Successive mutations in a nanobody against a Sel1 repeat family protein

The target was a Sel1 repeat family protein from Gammaproteobacteria.

Target sequence: MKRLIFSSALLISAFSFSAHAATSFEVEEFNRASIDAMDALQSKNYDRAYENLNIASKLGNKISQFALALMYLQGLGVEQDVTQAYLWLNVAAEGKERKWRDVRDQIKSSLSSEQKAALQPMIDEYIAMYGEDAQEVSCYKRAEMGTNRKLMQCSKYRTPGK

Starting nanobody sequence: QVKLEESGGGLVQAGRSLRLSCAASEHTLSDYVLGWFRQAPGKERESVAVIYWATGRASYADSVKGRFTISRDNAKKTLYLQMNSLKPEDTAVYYCAAGLIYRREMDSWGQGTQVTVSS

This is the structural model for those sequences.
């Protein structure tokens, strides 16, 4: 009955203290950077928004990846770069959000067959680095408390020792 | 790969301070996490403090909180560790390290600098 509880507590204390602390900070930065970027966007502080979106996106945050793509598309806080926007839109598309895929597809429709073929290896590389599997991130829609609206939510965790 | 070169180690009495420096050769560090790690004889290497270069956001091991401060100077491409109220338990080789934000481990390491705290 209580044997597993005591064993679990002992196993937690036996984990490497340093490895646990690093895992916690990475997940903390995933969440904090996304929130701080949204606040910066609302205040039109595009330099700070870009800095935080760059961090959160590279830690796998899908909402931040979509927002980062829009910043590249519009040249806000960063020089306009449609290629970067397209790459990040393809990573964000893992989240299966229809509105995000519509933006990606609109850009895709303006590319030649040669351009799409040249970009595909870069898309594959971005997904391998920043995608849900690589970054241990799950995104899902959850009802907003007190409303019938569903909002995209993303959670990150870090497998210990990996 | 970022080339990293530590300096500032040495022998110091308990209760005193040291400041470690780490010069980085990379032109742009905004996509990097940098940090200080240490390894005492017979022990595993452990994280001391890490910093996200672009924002200056930092995290510390519990054993050094309130005593150590990590910082960076972007103009000099230099990482610092201010170590106050040193204890014999802080005796170790200290390493500077860097890794890209999306990486799971640091991929660049300095040669290490010895810090010895005498009682």

Every structure and every binding outcome given here was computed from modeled complexes of target and binder, and none was measured. Residues are numbered sequentially along each chain.

1. The first mutant carried three mutations in the binder: A54S and S59G in CDR2, and I101M in CDR3. In the starting design, A54 lay only loosely near target E51, S59 rested against target F25, and I101 sat against target I55, K58 and L59. On this prediction, the three mutations together would make binding stronger, and all three were carried forward. S54 now lightly touched I55 as well as E51, G59 kept only a slight contact with F25, and M101 held I55 and K58 but not L59. Elsewhere, binder V50 gained contact with target A22, F37 with A19, and R104 with Q135, while D31 lost its hydrogen bond to N54 and Y52 lost I55. With gains and losses this mixed, the contacts did not show which mutation helped.

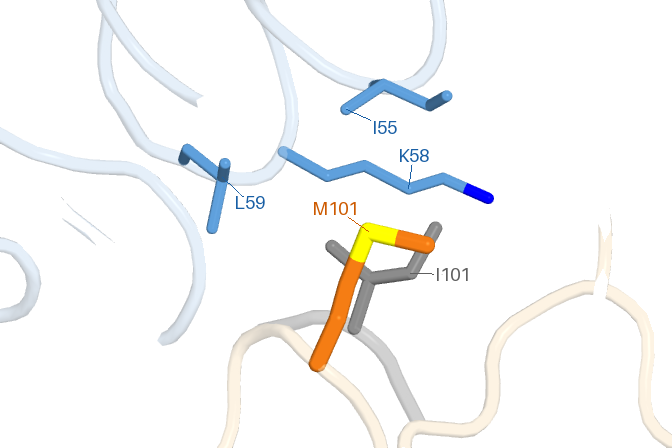
Close-up of I101M with target residues I55, K58 and L59; the old side chain is gray, the new one orange and the target's residues blue. The close-ups each come from a single predicted structure, whose polar contacts are dashed; the discussion ignores those that don't recur across predictions.

2. The next mutant carried V50Y, in CDR2. V50 was a compact apolar residue set against target A22 and F25. With V50Y, the binder was expected to bind far less tightly, and V50 was retained. The model gave no reliable placement for Y50, so its contacts cannot be described. The likely difficulty was size, since a tyrosine ring needs much more room than the valine side chain it replaced.

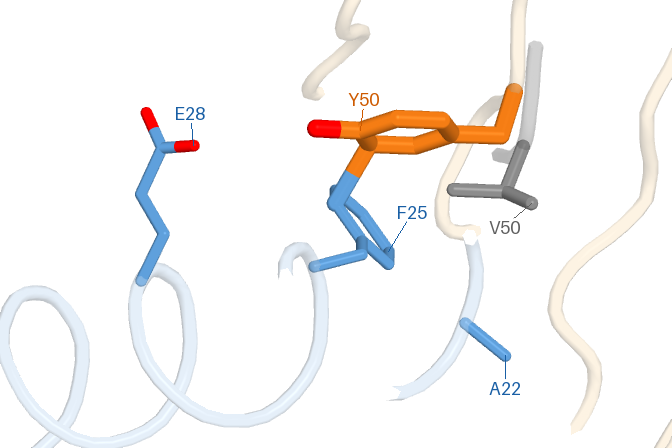
Close-up of V50Y with target residues A22, F25 and E28.

3. S54F was then made in CDR2. S54, small and polar, had only light contact with target E51 and I55. Computed against the best design so far, S54F came out strongly negative for binding, and S54 stayed. F54 did settle against E51, but binder F37 lost its contact with target A19, and R45 lost F15. A plausible reason is that a large apolar ring is a poor partner for a charged glutamate.

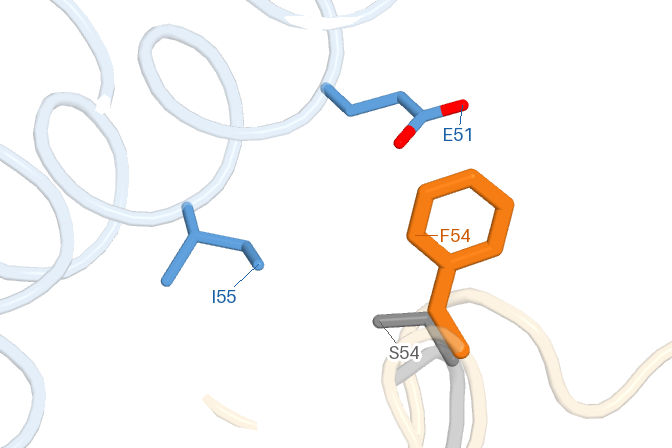
Close-up of S54F with target residues E51 and I55.

4. Three mutations were combined in this mutant: S54Y and A58V in CDR2, and R104E in CDR3. S54 lightly touched target E51 and I55, and A58 lay loosely near F25. R104 was far more engaged. It formed salt bridges with target E26 and E136, lay against Q135 and R158, and hydrogen-bonded through its side chain to the backbone of Y157 and through its own backbone to R158, despite the like charges of K156 and R158 nearby. Engineered into the best design so far, the three mutations were predicted to loosen binding to the target severely, and none was kept. No dependable pose emerged for the new residues. R104E probably contributed, because it set a negative charge where the binder had paired with two target glutamates, but the mutations were not separated here.

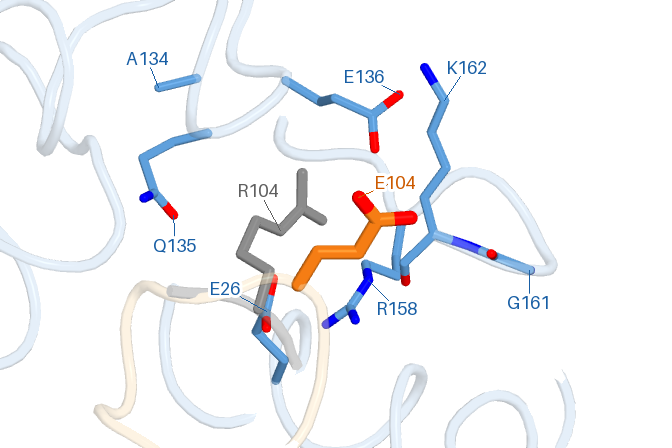
Close-up of R104E, laid onto the earlier design's pose, with target residues E26, A134, Q135, E136, R158, G161 and K162.

5. This mutant combined T28N in CDR1 with E105V and M106P in CDR3. None of the three original residues had a steady contact with the target. Against the best design so far, the combination was predicted to leave the binder a poorer binder, and it was not adopted. P106 came to rest on target F15 and F17, V105 touched both lightly, and N28 still made no steady contact. The binder also shifted on the target: F37 exchanged A19 for F17, W109 gained F15, and R104 lost Q135. The added apolar contact evidently did not make up for the change, though the contacts do not say which mutation was responsible.

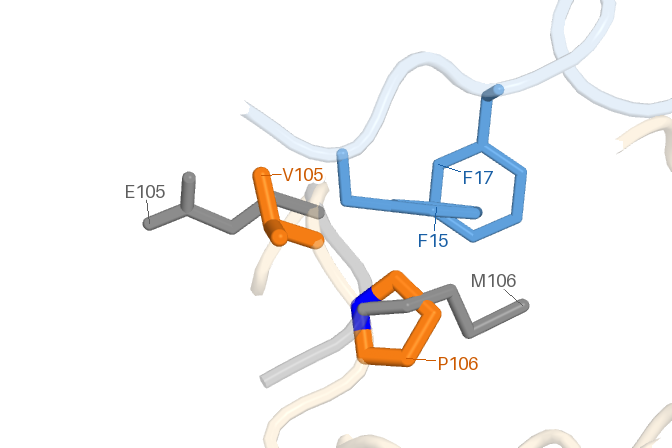
Close-up of M106P and E105V with target residues F15 and F17.

6. D31Y in CDR1 was combined with S54G and G59D in CDR2. D31 formed a salt bridge with target K58, S54 lay lightly against E51 and I55, and G59 just reached F25. On this prediction, the three mutations together would make binding much weaker, so D31, S54 and G59 remained. The modeled position of the new residues could not be trusted. Tyrosine carries no negative charge to pair with K58, which may have been part of the cost, but the other two mutations could have contributed as well.

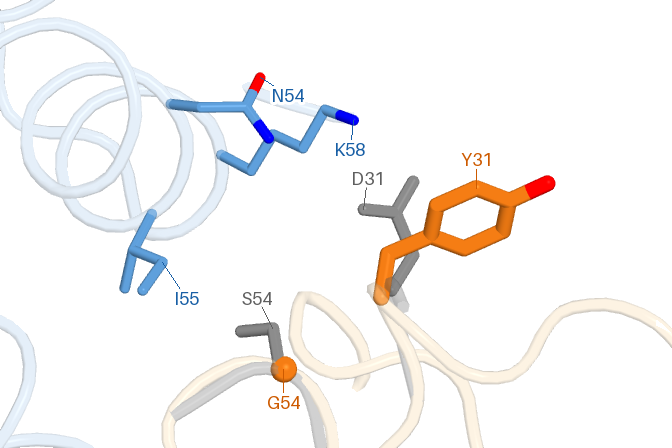
Close-up of D31Y and S54G, laid onto the earlier design's pose, with target residues N54, I55 and K58.

7. Y52R changed a single CDR2 residue. Y52 lay against target F25 and E29, offering an aromatic ring to the first and a polar hydroxyl group near the second. With Y52R, the binder was expected to bind far less tightly, and Y52 was kept. R52 had no well-defined placement in the model. Arginine has a charge that could in principle suit E29, but it lacks an aromatic ring, and that loss is the likelier reason.

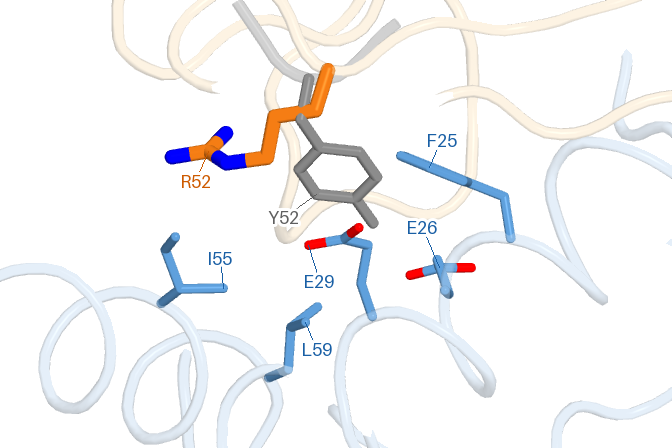
Close-up of Y52R with target residues F25, E26, E29, I55 and L59.

8. R104Y tested the CDR3 arginine alone. As before, R104 bridged target E26 and E136 and hydrogen-bonded to the backbone of Y157. Computed against the best design so far, R104Y was strongly negative for binding, and the arginine stayed. The model could not place Y104 with confidence. Tyrosine is bulky and polar but uncharged, so it could not have replaced the salt bridges to the two glutamates, which probably explains much of the loss.

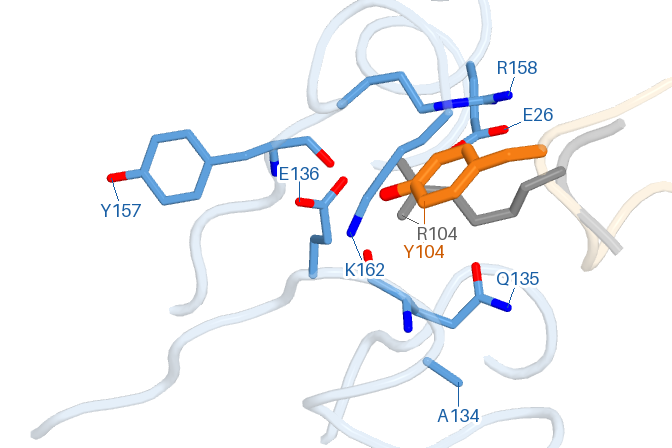
Close-up of R104Y, laid onto the earlier design's pose, with target residues E26, A134, Q135, E136, Y157, R158 and K162.

9. D31Q in CDR1 was joined by Y52L and A58L in CDR2. D31 was salt-bridged to target K58, Y52 rested on F25 and E29, and A58 lay loosely near F25. Engineered into the best design so far, these mutations were predicted to loosen binding to the target severely, and they were dropped. L52 still lay against F25 and E29, and L58 stayed loosely near F25, but Q31 had only slight contact with N54, I55 and K58. The pose shifted too: binder V50 lost A22, R57 lost R32, and M101 traded I55 for L59. Neutral glutamine cannot form the salt bridge to K58, a likely part of the loss, although the three mutations were not separated.

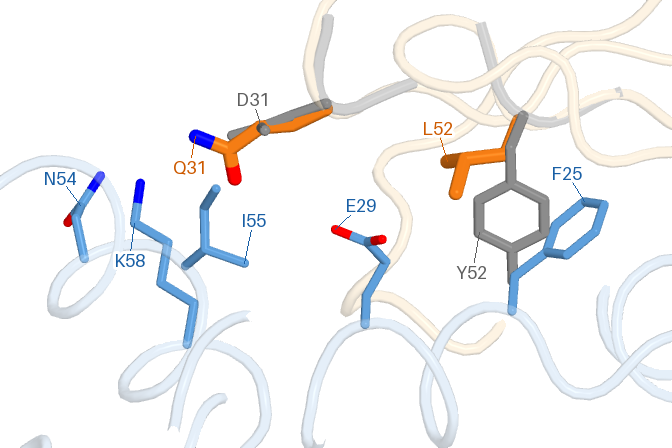
Close-up of Y52L and D31Q, with the old binder laid onto the new pose, and target residues F25, E29, N54, I55 and K58.

10. G59D was made on its own in CDR2. G59, with no side chain, had only a slight contact with target F25. Against the best design so far, G59D was predicted to leave the binder a much poorer binder, and the glycine was kept. D59 was not placed reliably, so the contacts offer no direct explanation. The likeliest reason is that the mutation put a larger, charged group where there had been almost nothing.

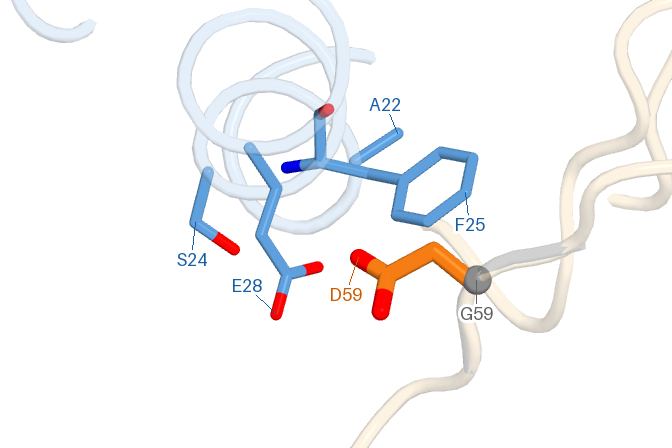
Close-up of G59D, laid onto the earlier design's pose, with target residues A22, S24, F25 and E28.

11. Y52V returned to the CDR2 tyrosine, which sat against target F25 and E29. On this prediction, Y52V would make binding much weaker, and Y52 was kept again. No trustworthy pose was found for V52. Valine is apolar, as the contact with F25 might seem to allow, but it is much smaller than tyrosine and has neither the ring nor the hydroxyl group, so it probably filled the site poorly.

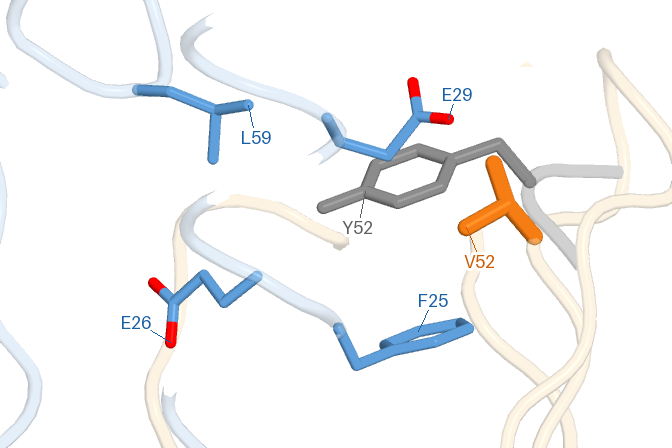
Close-up of Y52V with target residues F25, E26, E29 and L59.

12. R104L replaced the CDR3 arginine that paired with target E26 and E136. With R104L, the binder was expected to bind far less tightly, and R104 was retained. The modeled interface around L104 was too uncertain to interpret. Leucine is apolar and uncharged, so the loss of both salt bridges is again the probable reason.

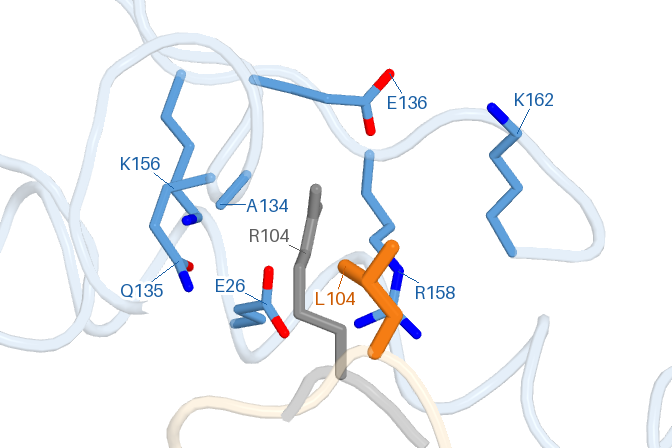
Close-up of R104L, laid onto the earlier design's pose, with target residues E26, A134, Q135, E136, K156, R158 and K162.

13. D31S tested the CDR1 aspartate by itself. D31 lay against target K58 and formed a salt bridge with it. Computed against the best design so far, D31S was strongly negative for binding, and D31 was kept. S31 still made a hydrogen bond to K58, while binder F37 lost its contact with target A19, and R45 lost F15. A hydrogen bond from a neutral serine was apparently no substitute for the opposite charge of aspartate.

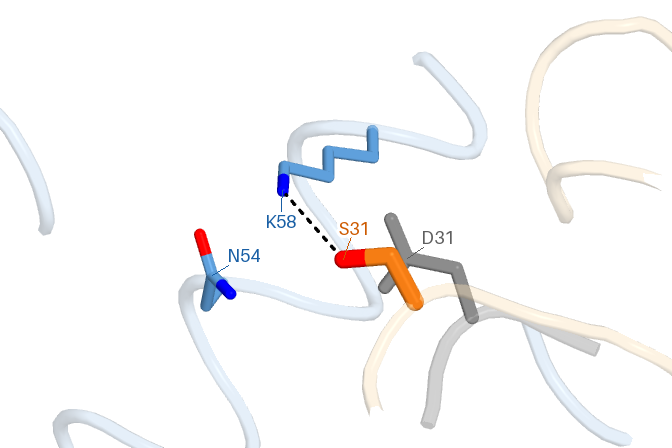
Close-up of D31S with target residues N54 and K58.

14. D31Q was combined here with R57L and G59W, both in CDR2. D31 was salt-bridged to target K58. R57 was salt-bridged to E29 and lay against R32 despite their like charges, and G59 was only loosely near F25. Engineered into the best design so far, the three mutations were predicted to loosen binding to the target severely, and none was carried forward. The new residues had no settled positions in the model. D31Q and R57L together removed both charges that had paired with the target here, a probable cause, but the share due to each mutation, including the bulky G59W, is unknown.

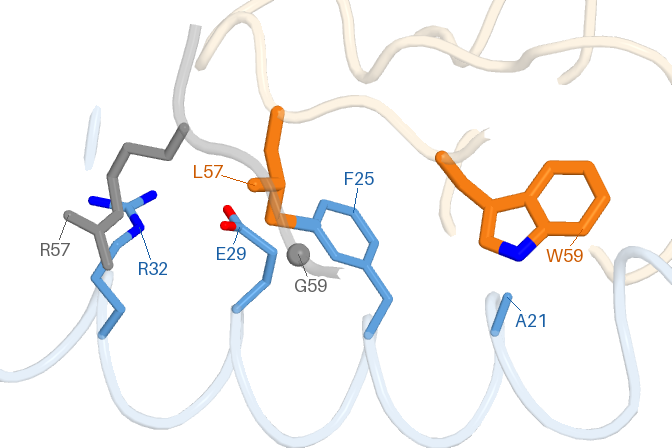
Close-up of R57L and G59W with target residues A21, F25, E29 and R32.

15. M101I returned CDR3 position 101 to the isoleucine of the starting design. M101 had rested on target I55 and K58. Against the best design so far, M101I was predicted to leave the binder a better binder, and I101 was carried forward. I101 touched I55 and K58 and also regained L59. With a shift in pose, binder D31 regained its hydrogen bond to N54, and Y52 and T55 both reached I55. In exchange, F37 lost A19, R45 lost F15, and R104 lost its salt bridge with E26. The fuller apolar contact with I55 and L59 probably favored isoleucine. The result also suggests that the gain of the first mutant did not come from I101M.

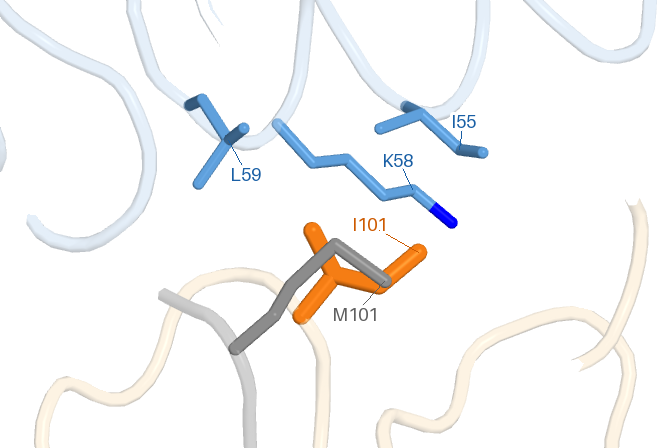
Close-up of M101I with target residues I55, K58 and L59.

16. G99K was made in CDR3, where G99 had no steady contact with the target. On this prediction, G99K would make binding stronger, and K99 was carried forward. K99 formed a salt bridge with target E26, the glutamate that R104 had just given up, and the side chain of R104 gained a hydrogen bond to the backbone of T159. The match of opposite charges between K99 and E26 is the likely reason.

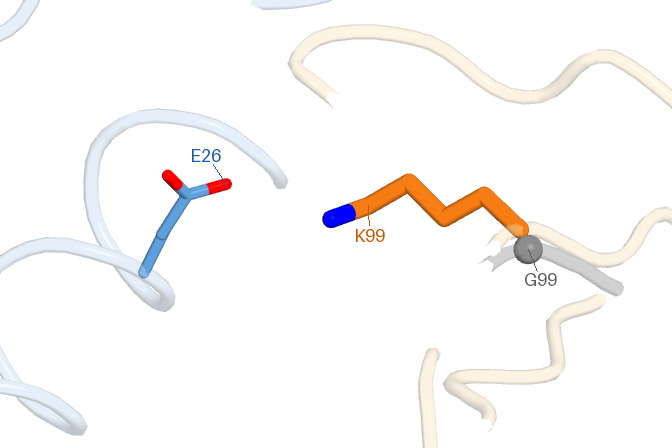
Close-up of G99K with target residue E26.

17. Y102F removed only a hydroxyl group from a CDR3 residue. Y102 lay against target M129 and Y130, and its backbone hydrogen-bonded to Q135. With Y102F, the binder was expected to bind just as tightly, and Y102 was kept. F102 preserved all of these contacts, which suggests that the aromatic ring matters here and the hydroxyl group adds little.

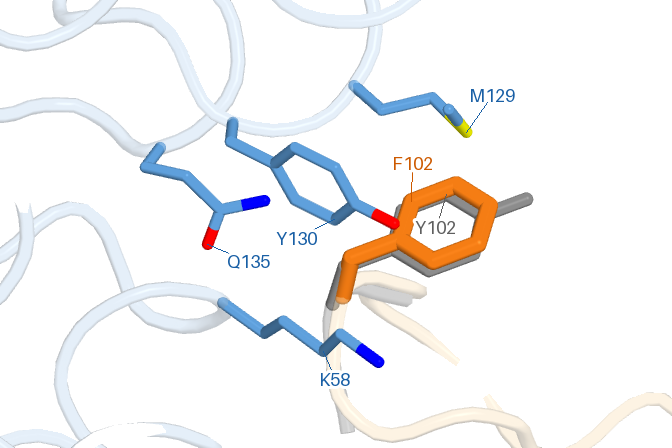
Close-up of Y102F with target residues K58, M129, Y130 and Q135.

18. V50E put a charged side chain at CDR2 position 50, where V50 rested on target F25. Computed against the best design so far, V50E was flat for binding, and V50 was kept. E50 still lay against F25. Glutamate is longer than valine but lacks the bulk of an aromatic ring, which may be why the site tolerated it.

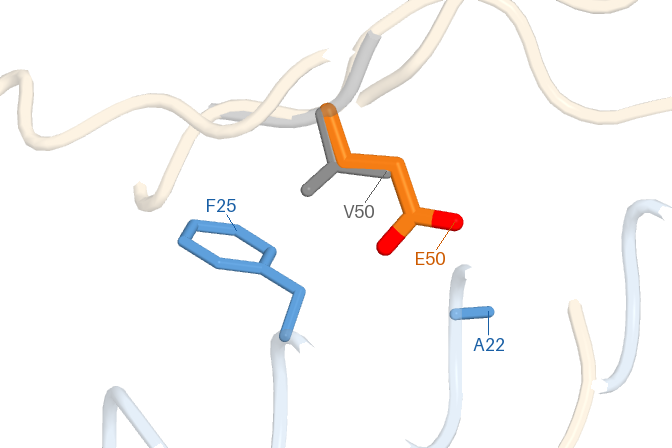
Close-up of V50E with target residues A22 and F25.

The best design overall was therefore the mutant from the sixteenth trial. It differed from the starting design by A54S, S59G and G99K, and was predicted to bind far better.

Final nanobody sequence: QVKLEESGGGLVQAGRSLRLSCAASEHTLSDYVLGWFRQAPGKERESVAVIYWSTGRAGYADSVKGRFTISRDNAKKTLYLQMNSLKPEDTAVYYCAAKLIYRREMDSWGQGTQVTVSS

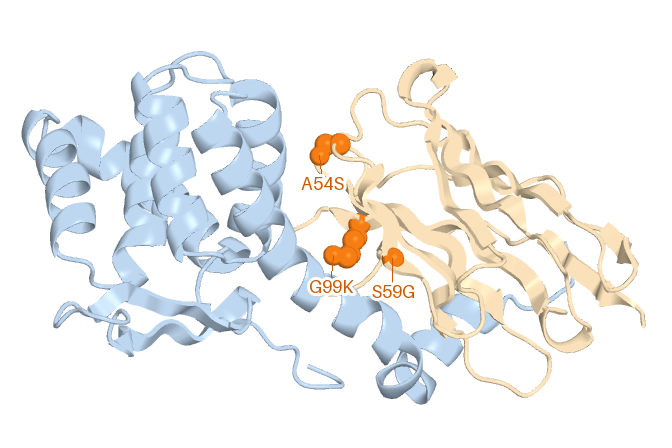
The whole final complex, with the target in pale blue, the binder in pale orange, and the side chains that differ from the start as orange spheres.

Taken together, the predictions favor a binder that matches this target's charges around a smaller apolar center. At position 31 they favor aspartate, which pairs with target K58: serine alone was much worse, and glutamine and tyrosine failed only in combinations. At position 104 they favor arginine, facing E136: tyrosine and leucine each failed alone, and glutamate failed in company. Lysine at position 99 adds a partner for E26. R57 pairs with E29 and D36 in the final model, but it was replaced only alongside other mutations, so its own weight is unproven.

The apolar center favors isoleucine over methionine at position 101, against I55, K58 and L59. Position 52 favors tyrosine; arginine and valine each failed alone, and leucine failed in a combination. Position 102 needs an aromatic ring to lie against M129 and Y130, as far as was tested, with or without the hydroxyl group. Position 50 accepted valine or glutamate but not tyrosine.

Positions 54 and 59 are best kept small. Phenylalanine at 54 and aspartate at 59 were each much worse alone, whereas serine and glycine there arrived together, so their separate benefits are unknown. Above all, the predictions advise against removing the charges at 31 and 104, and against forcing bulk into the tight CDR2 positions.